Substitutions at the Two-Helix Interface of a Minibinder for a MIP18 Family-Like Domain

The target site posed a mixed chemical problem. An acidic, irregular loop lay beside the end of a helix whose exposed face was largely nonpolar, so a binder had to satisfy charge and backbone polarity on one side while burying greasy surface on the other. The target was the MIP18 family-like domain-containing protein from Companilactobacillus, and the binder was an 81-residue minibinder. Both the complexes and the binding outcomes described here were computed from models, not measured; whether any design binds is unknown.

Target sequence: MDDKIMIIKNHLSEVIDPDMELDIINLGLIYDIELNQDICNIKMTMPTRSCQFGESITQNVIKAVEKIDFVSKCNLEMVWTPVWTKERMSKIARMTLGV

Starting binder sequence: NPDPPMSAEEVLEKIREMAERVREVMKQFAEEFKEIEESKSEDREERRKEVEEDYEEYKKVMAKYAKRMLKRWLRALARGQ

Modelled complex:
Amino acid sequence: MDDKIMIIKNHLSEVIDPDMELDIINLGLIYDIELNQDICNIKMTMPTRSCQFGESITQNVIKAVEKIDFVSKCNLEMVWTPVWTKERMSKIARMTLGV
Amino acid sequence: NPDPPMSAEEVLEKIREMAERVREVMKQFAEEFKEIEESKSEDREERRKEVEEDYEEYKKVMAKYAKRMLKRWLRALARGQ
Repeated sequence: MDDKIMIIKNHLSEVIDPDMELDIINLGLIYDIELNQDICNIKMTMPTRSCQFGESITQNVIKAVEKIDFVSKCNLEMVWTPVWTKERMSKIARMTLGV
Repeated sequence: NPDPPMSAEEVLEKIREMAERVREVMKQFAEEFKEIEESKSEDREERRKEVEEDYEEYKKVMAKYAKRMLKRWLRALARGQ
């Protein structure tokens, strides 16, 4: 299970937020990854509720996860609690953005 | 916005801004390595490995960025923008 979650995370790291020019894993936008047999359930957020890239990012998340051979379907849920803050970003993301 | 319509000049401006950020980050890595080398702590090699891993990850992130921006720049040129 942990190996499969790591594979899913690696695929998700291909998804870029075009506004911040960083992947969604380093930005801390993925709140939960659950794999139930071959169905992957993802909870994610955006830096703001009015982000203009939300639709494209969510579509890219689904595409990235559904490319994985042990995943038949990706269910994506947008969540807004807890509110995202810059503290959720990785060290690399904070260094890149100067925060 | 899945494909923002950036002009070639707008792409170059973003590249220049990121290049300045990269210079600052490389300075931070250099300072961190120097601090570890000047440290007398017993975990010096372990700390060095951690910083080296961060550095390698940073290079991967920036390589992906450069590839994306080159692609955007070429598309903008093809549009005559």

In the starting model, two binder helices covered the site. From helix 1, Met18 and Arg21 lay against the target's Thr96, while Val25 and Phe29 packed on its Met95. From helix 2, Asp54 formed a salt bridge with the target's Lys91; Glu57, Tyr58 and Val61 met Ile92; and Tyr65, Arg68 and Arg72 approached the loop residue Glu21. Each round below was compared with the incumbent, the best design so far, which at first was this starting design.

Round 1. The substitution was N1T, in the loop preceding helix 1. Asn1 made only marginal contact with the target's Pro18 and Ser56. The variant was expected to bind about as well as the incumbent, which was retained. Thr1 made no lasting contact with the target; exchanging one small polar residue for another at this periphery probably altered little.

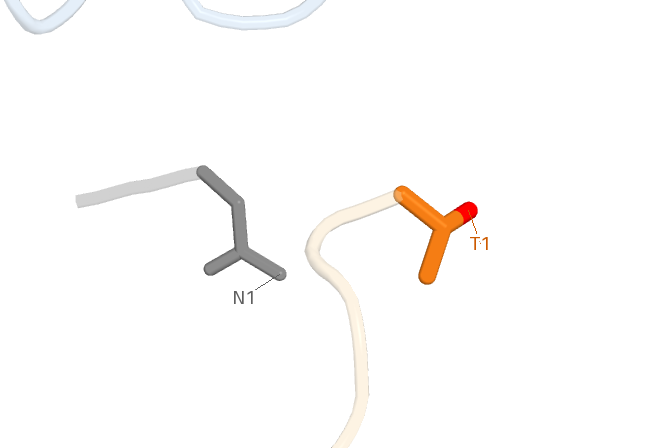
Close-up of N1T, with the old side chain in gray and the new one in orange; no target residue, which would be blue, is close enough to be drawn. Only one of the repeated predictions is pictured each time, with dashes for its possible hydrogen bonds; the text counts only contacts that most of the models share.

Round 2. The substitutions were M18Q/R68E. Met18, on helix 1, packed on the target's Thr96; Arg68, on helix 2, packed on Ile16 and formed both a salt bridge and a backbone hydrogen bond with Glu21. The pair was expected to be a weaker binder, and the incumbent stayed. Gln18 hydrogen-bonded to the backbone of Thr96, but Glu68 held no stable contact. Placing a negative charge near the target's Glu21 was probably unfavorable, although the two changes were not separated.

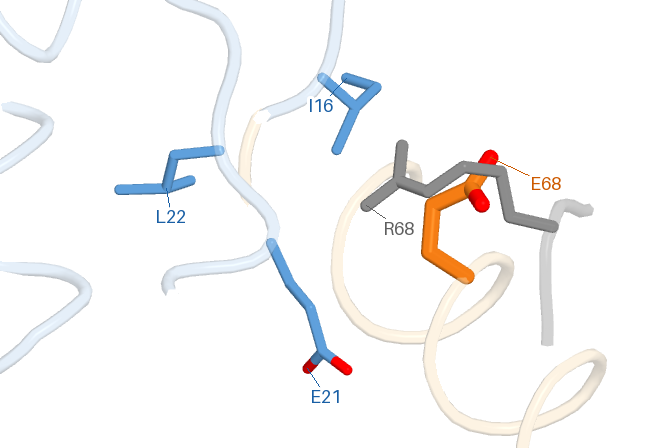
Close-up of R68E with the target's Ile16, Glu21 and Leu22.

Round 3. The substitutions were R68K/R72I, both on helix 2. Arg68 made the contacts just described, and Arg72 formed a second salt bridge with the target's Glu21. The double variant was expected to be a much weaker binder and was not carried forward. Its modeled complex was too uncertain for new contacts to be read. Loss of the positive charge at position 72 may have contributed, but the pair cannot be apportioned.

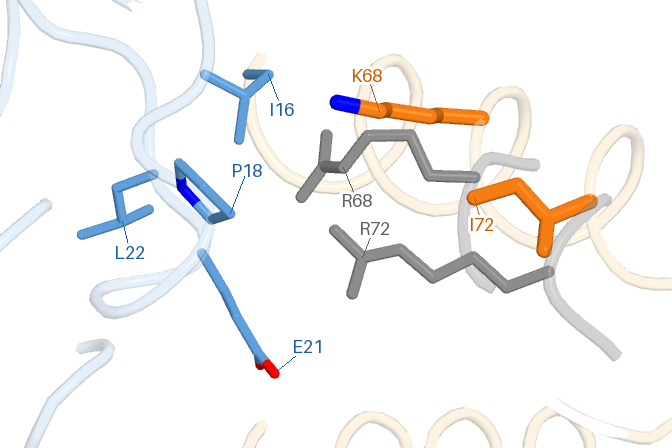
Close-up of R68K/R72I with the target's Ile16, Pro18, Glu21 and Leu22.

Round 4. The substitution was R68I, which tested position 68 alone. Arg68 combined packing on the target's Ile16 with polar and charged contacts to Glu21. A weaker binder was again expected, so the incumbent remained. Ile68 kept the packing on Ile16 but lost both interactions with Glu21, and Met18 moved off Thr96. A nonpolar side chain presumably could not replace the charge and hydrogen bonding of arginine.

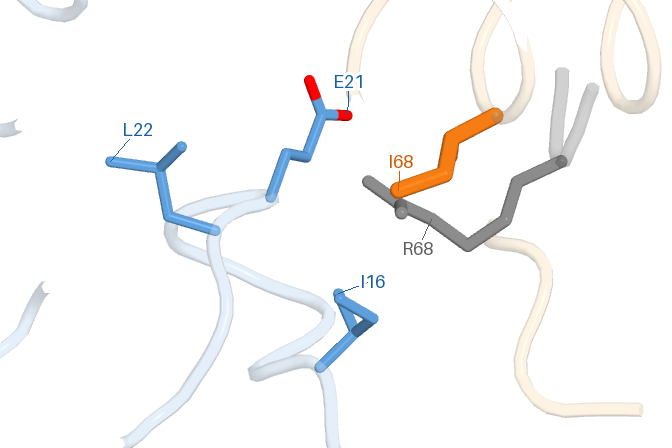
Close-up of R68I with the target's Ile16, Glu21 and Leu22.

Round 5. The substitution was F29M, on helix 1. Phe29 packed on the target's Met95. The variant was expected to be a weaker binder than the incumbent, which was kept. Met29 still packed on Met95, so the listed contact does not account for the loss; the flexible methionine may simply have been a poorer partner than the rigid aromatic ring.

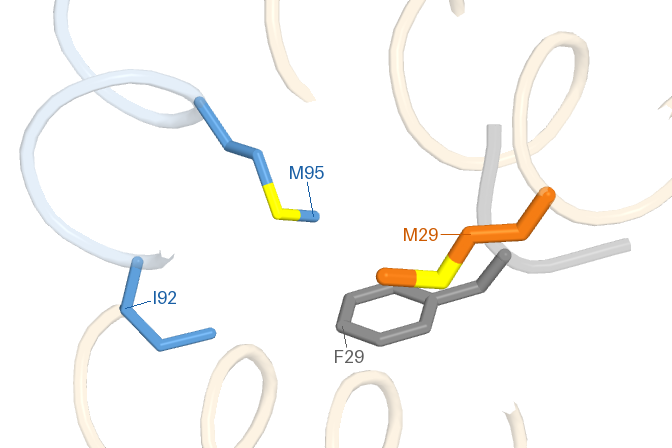
Close-up of F29M with the target's Ile92 and Met95.

Round 6. The substitutions were F29W/E57I, one on each helix. Phe29 packed on the target's Met95, and Glu57 packed on Ile92. Together they were expected to give a much weaker binder, and the incumbent stood. The model was not reliable enough to assign new contacts. The larger indole may have fitted poorly, but this pair alone cannot show which change mattered.

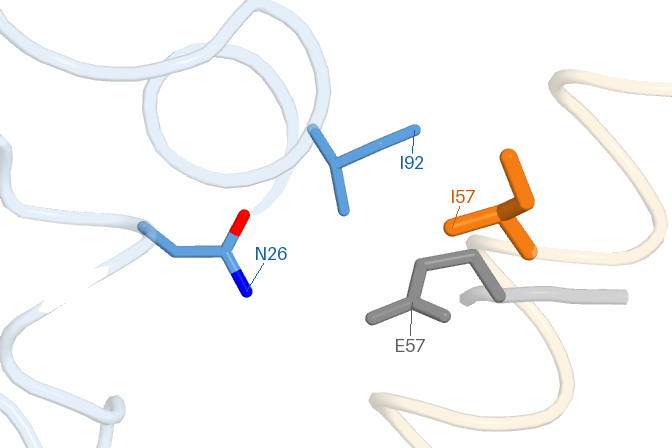
Close-up of E57I, from the F29W/E57I pair, with the target's Asn26 and Ile92.

Round 7. The substitution was E32M, on helix 1. Glu32 only grazed the target's Lys91. The variant was expected to be a stronger binder, and it became the incumbent. Met32 itself made no lasting contact. The binder shifted on the target: Met62 now packed on Thr96, while Met18 and Arg21 lost their packing there. These contacts do not clearly explain the gain, which may have come from the altered placement.

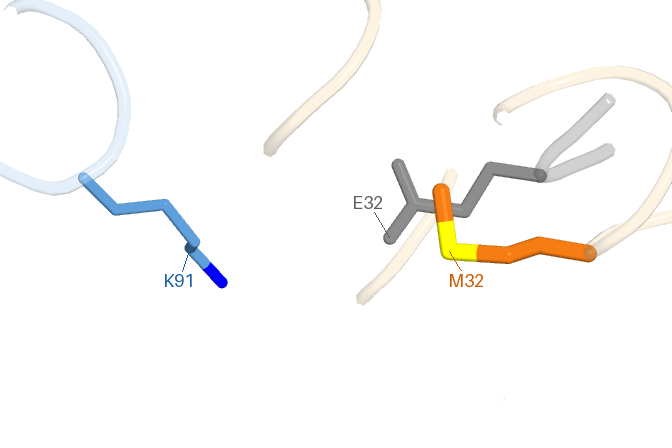
Close-up of E32M with the target's Lys91.

Round 8. The substitution was E57I, now alone and on the E32M background. Glu57 packed on the target's Ile92. It was expected to be a weaker binder, leaving the incumbent in place. Ile57 packed on the same residue, so the contacts offer no explanation, even though a nonpolar pairing might have seemed suitable.

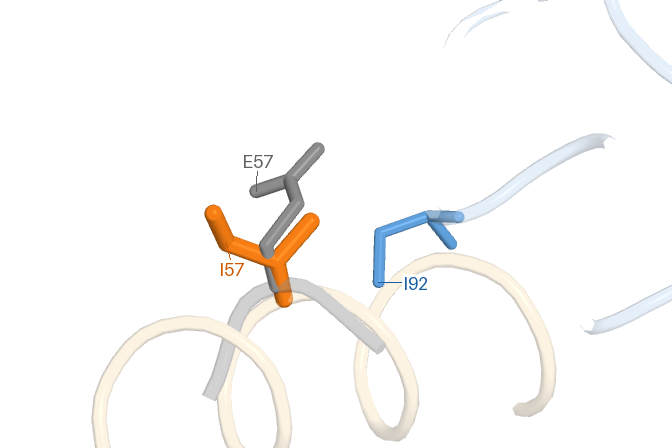
Close-up of E57I with the target's Ile92.

Round 9. The substitution was Y58M, on helix 2. Tyr58 packed on the target's Ile92 and Met95. The outcome was a weaker expected binder, and the change was not retained. Met58 kept Ile92 but lost Met95, while Arg21 regained packing on Thr96. The broad aromatic ring was probably better able to span both nonpolar residues.

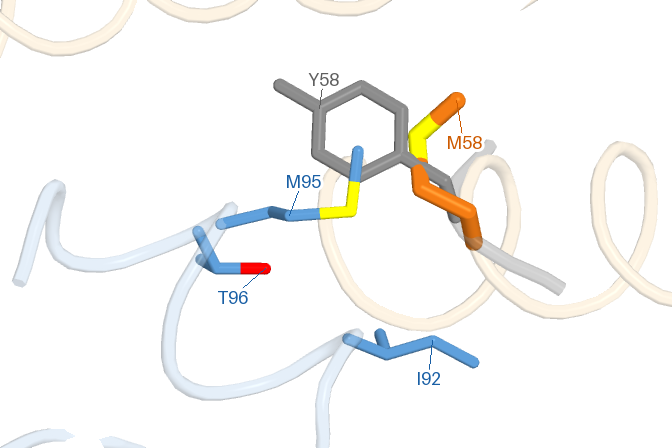
Close-up of Y58M with the target's Ile92, Met95 and Thr96.

Round 10. The substitutions were D54E/Y65M, both on helix 2. Asp54 formed a salt bridge with the target's Lys91, and Tyr65 packed on Glu21, Leu22, Thr96 and Leu97. This pair, too, was expected to be a weaker binder, and the incumbent was unchanged. Glu54 preserved the salt bridge and added packing on Lys91, whereas Met65 reached only Glu21 and Thr96. Arg21 also exchanged its hydrogen bond to the backbone of Thr96 for one to Met95. The reduced packing at position 65 may have mattered, but the pair leaves this open.

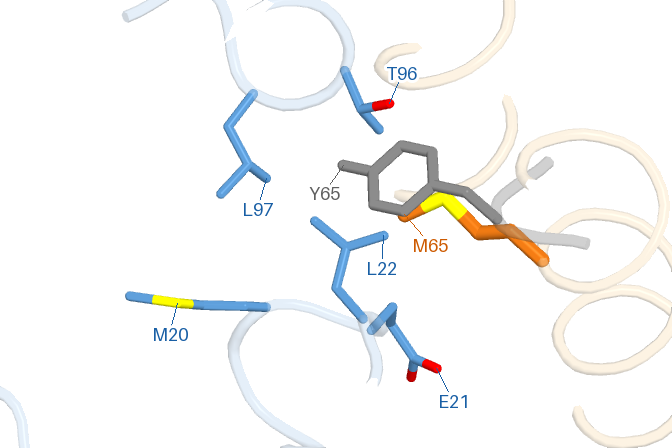
Close-up of Y65M, from the D54E/Y65M pair, with the target's Met20, Glu21, Leu22, Thr96 and Leu97.

Round 11. The substitution was Y65E. Tyr65 packed on the target's Glu21, Leu22, Thr96 and Leu97. The variant was expected to be a much weaker binder, so the incumbent was kept. No trustworthy set of new contacts emerged from the model. Repulsion between a glutamate here and the target's Glu21 is a plausible cause.

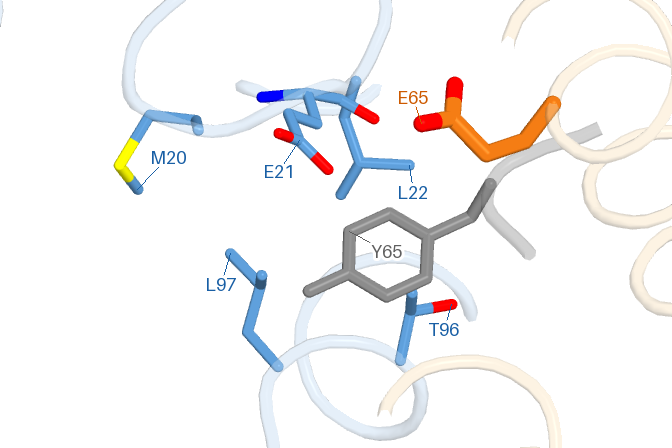
Close-up of Y65E with the target's Met20, Glu21, Leu22, Thr96 and Leu97.

Round 12. The substitutions were R21E/Y65H. Arg21, on helix 1, hydrogen-bonded to the backbone of the target's Thr96 and packed on Leu97 and Gly98; Tyr65 made the contacts described in the previous round. The pair was expected to be a much stronger binder and became the incumbent. Glu21 of the binder only skimmed Met95 and Gly98. His65 packed on the target's Glu21 and Thr96 and hydrogen-bonded to the backbone of Glu21. That new polar contact may have helped, but the gain belongs to the pair.

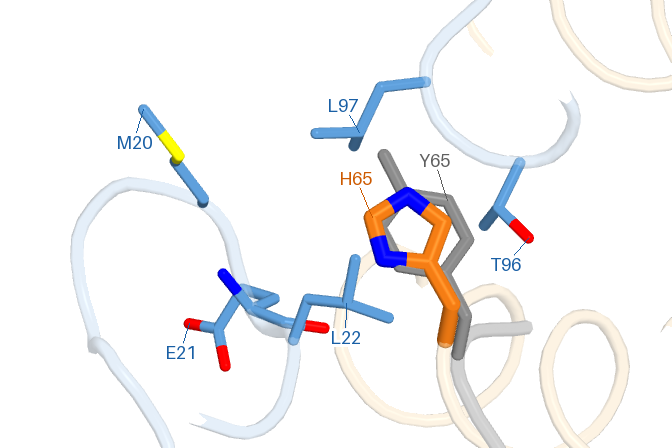
Close-up of Y65H, from the R21E/Y65H pair, with the target's Met20, Glu21, Leu22, Thr96 and Leu97.

Round 13. The substitution was Y58W. In the new incumbent, Tyr58 packed on the target's Met95. The variant was expected to be comparable in binding, and the incumbent was retained. Trp58 packed on both Ile92 and Met95, yet the added contact brought no predicted advantage. Either aromatic side chain seemed able to serve this nonpolar surface.

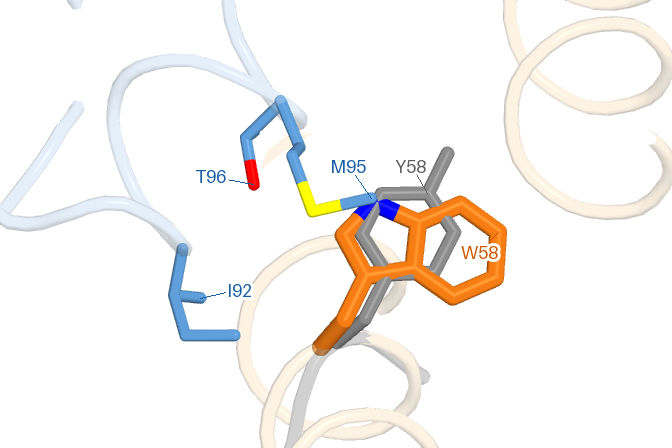
Close-up of Y58W with the target's Ile92, Met95 and Thr96.

Round 14. The substitution was E21L, at the helix 1 position changed in round 12. The binder's Glu21 made only slight contact with the target's Met95 and Gly98. The result was a stronger expected binder, which replaced the incumbent. Leu21 packed on Gly98. A nonpolar side chain probably suited this surface better than a carboxylate that had found no firm polar partner.

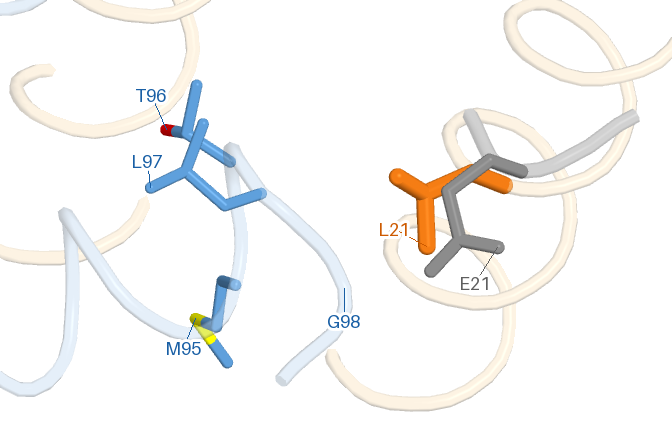
Close-up of E21L with the target's Met95, Thr96, Leu97 and Gly98.

Round 15. The substitution was R68Y. Arg68 packed on the target's Ile16 and Glu21 and hydrogen-bonded to the backbone of Glu21. The variant was expected to be a much weaker binder and was set aside. Tyr68 kept only the packing on Glu21. Its uncharged ring presumably could not replace the positive charge beside this acidic residue.

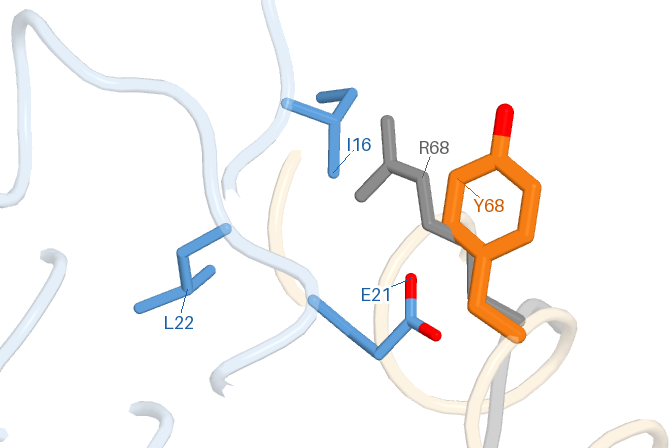
Close-up of R68Y with the target's Ile16, Glu21 and Leu22.

Round 16. The substitution was R72Q. Arg72 hydrogen-bonded to the backbones of the target's Pro18 and Asp19 and formed a salt bridge with Glu21. A much weaker binder was expected, and the incumbent was unchanged. Gln72 held no stable contact, and Met69 lost its packing on Glu21. The shorter, neutral side chain probably could not sustain arginine's charged and polar contacts.

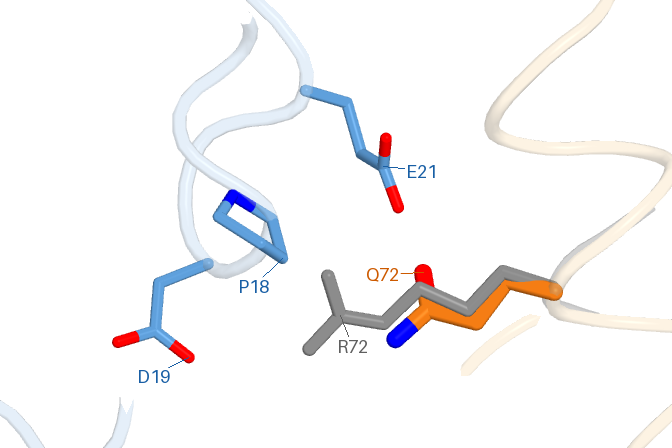
Close-up of R72Q with the target's Pro18, Asp19 and Glu21.

The best design overall was therefore the one reached in round 14, carrying R21L/E32M/Y65H relative to the start. It was expected to be a much stronger binder than the starting design.

Final binder sequence: NPDPPMSAEEVLEKIREMAELVREVMKQFAEMFKEIEESKSEDREERRKEVEEDYEEYKKVMAKHAKRMLKRWLRALARGQ

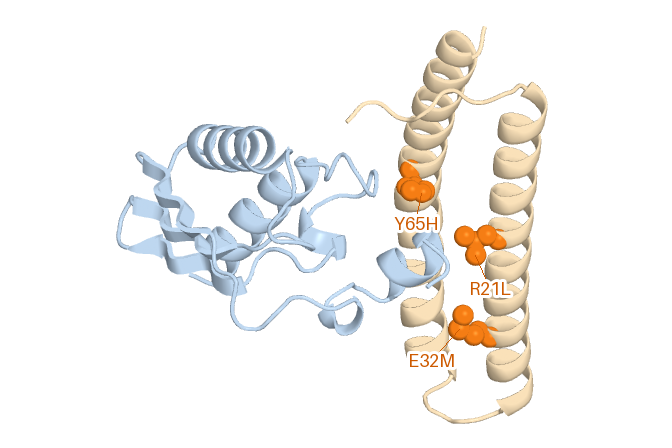
The whole final complex, with the target in pale blue, the binder in pale orange and the side chains that differ from the start as orange spheres.

What this target wants from a binder, as far as the predictions show, is a positively charged end facing its acidic loop and a nonpolar, partly aromatic face against its helix. Arginine was favored at positions 68 and 72, where it engaged the target's Glu21 and nearby backbone. No replacement tried at 68 was favored, whether acidic, aliphatic or aromatic, and lysine was tested only alongside R72I. At 72, the loss of arginine was costly even on its own.

At position 65, the predictions favored histidine, though only in combination with a change at 21; glutamate should be avoided there, and methionine remains unresolved because it was paired. Position 21 favored leucine over glutamate against Gly98. Position 58 called for an aromatic residue, tyrosine or tryptophan, rather than methionine. Phenylalanine was preferred to methionine at 29, while tryptophan there was never tested alone.

Asp54 supplied a salt bridge to Lys91, and Val25, Val61 and Met62 completed the nonpolar contacts, but none of these four was tested in isolation. Glutamate at 57 and methionine at 32 were also favored, for reasons the contacts do not reveal. They are a reminder that keeping a contact does not guarantee keeping predicted affinity.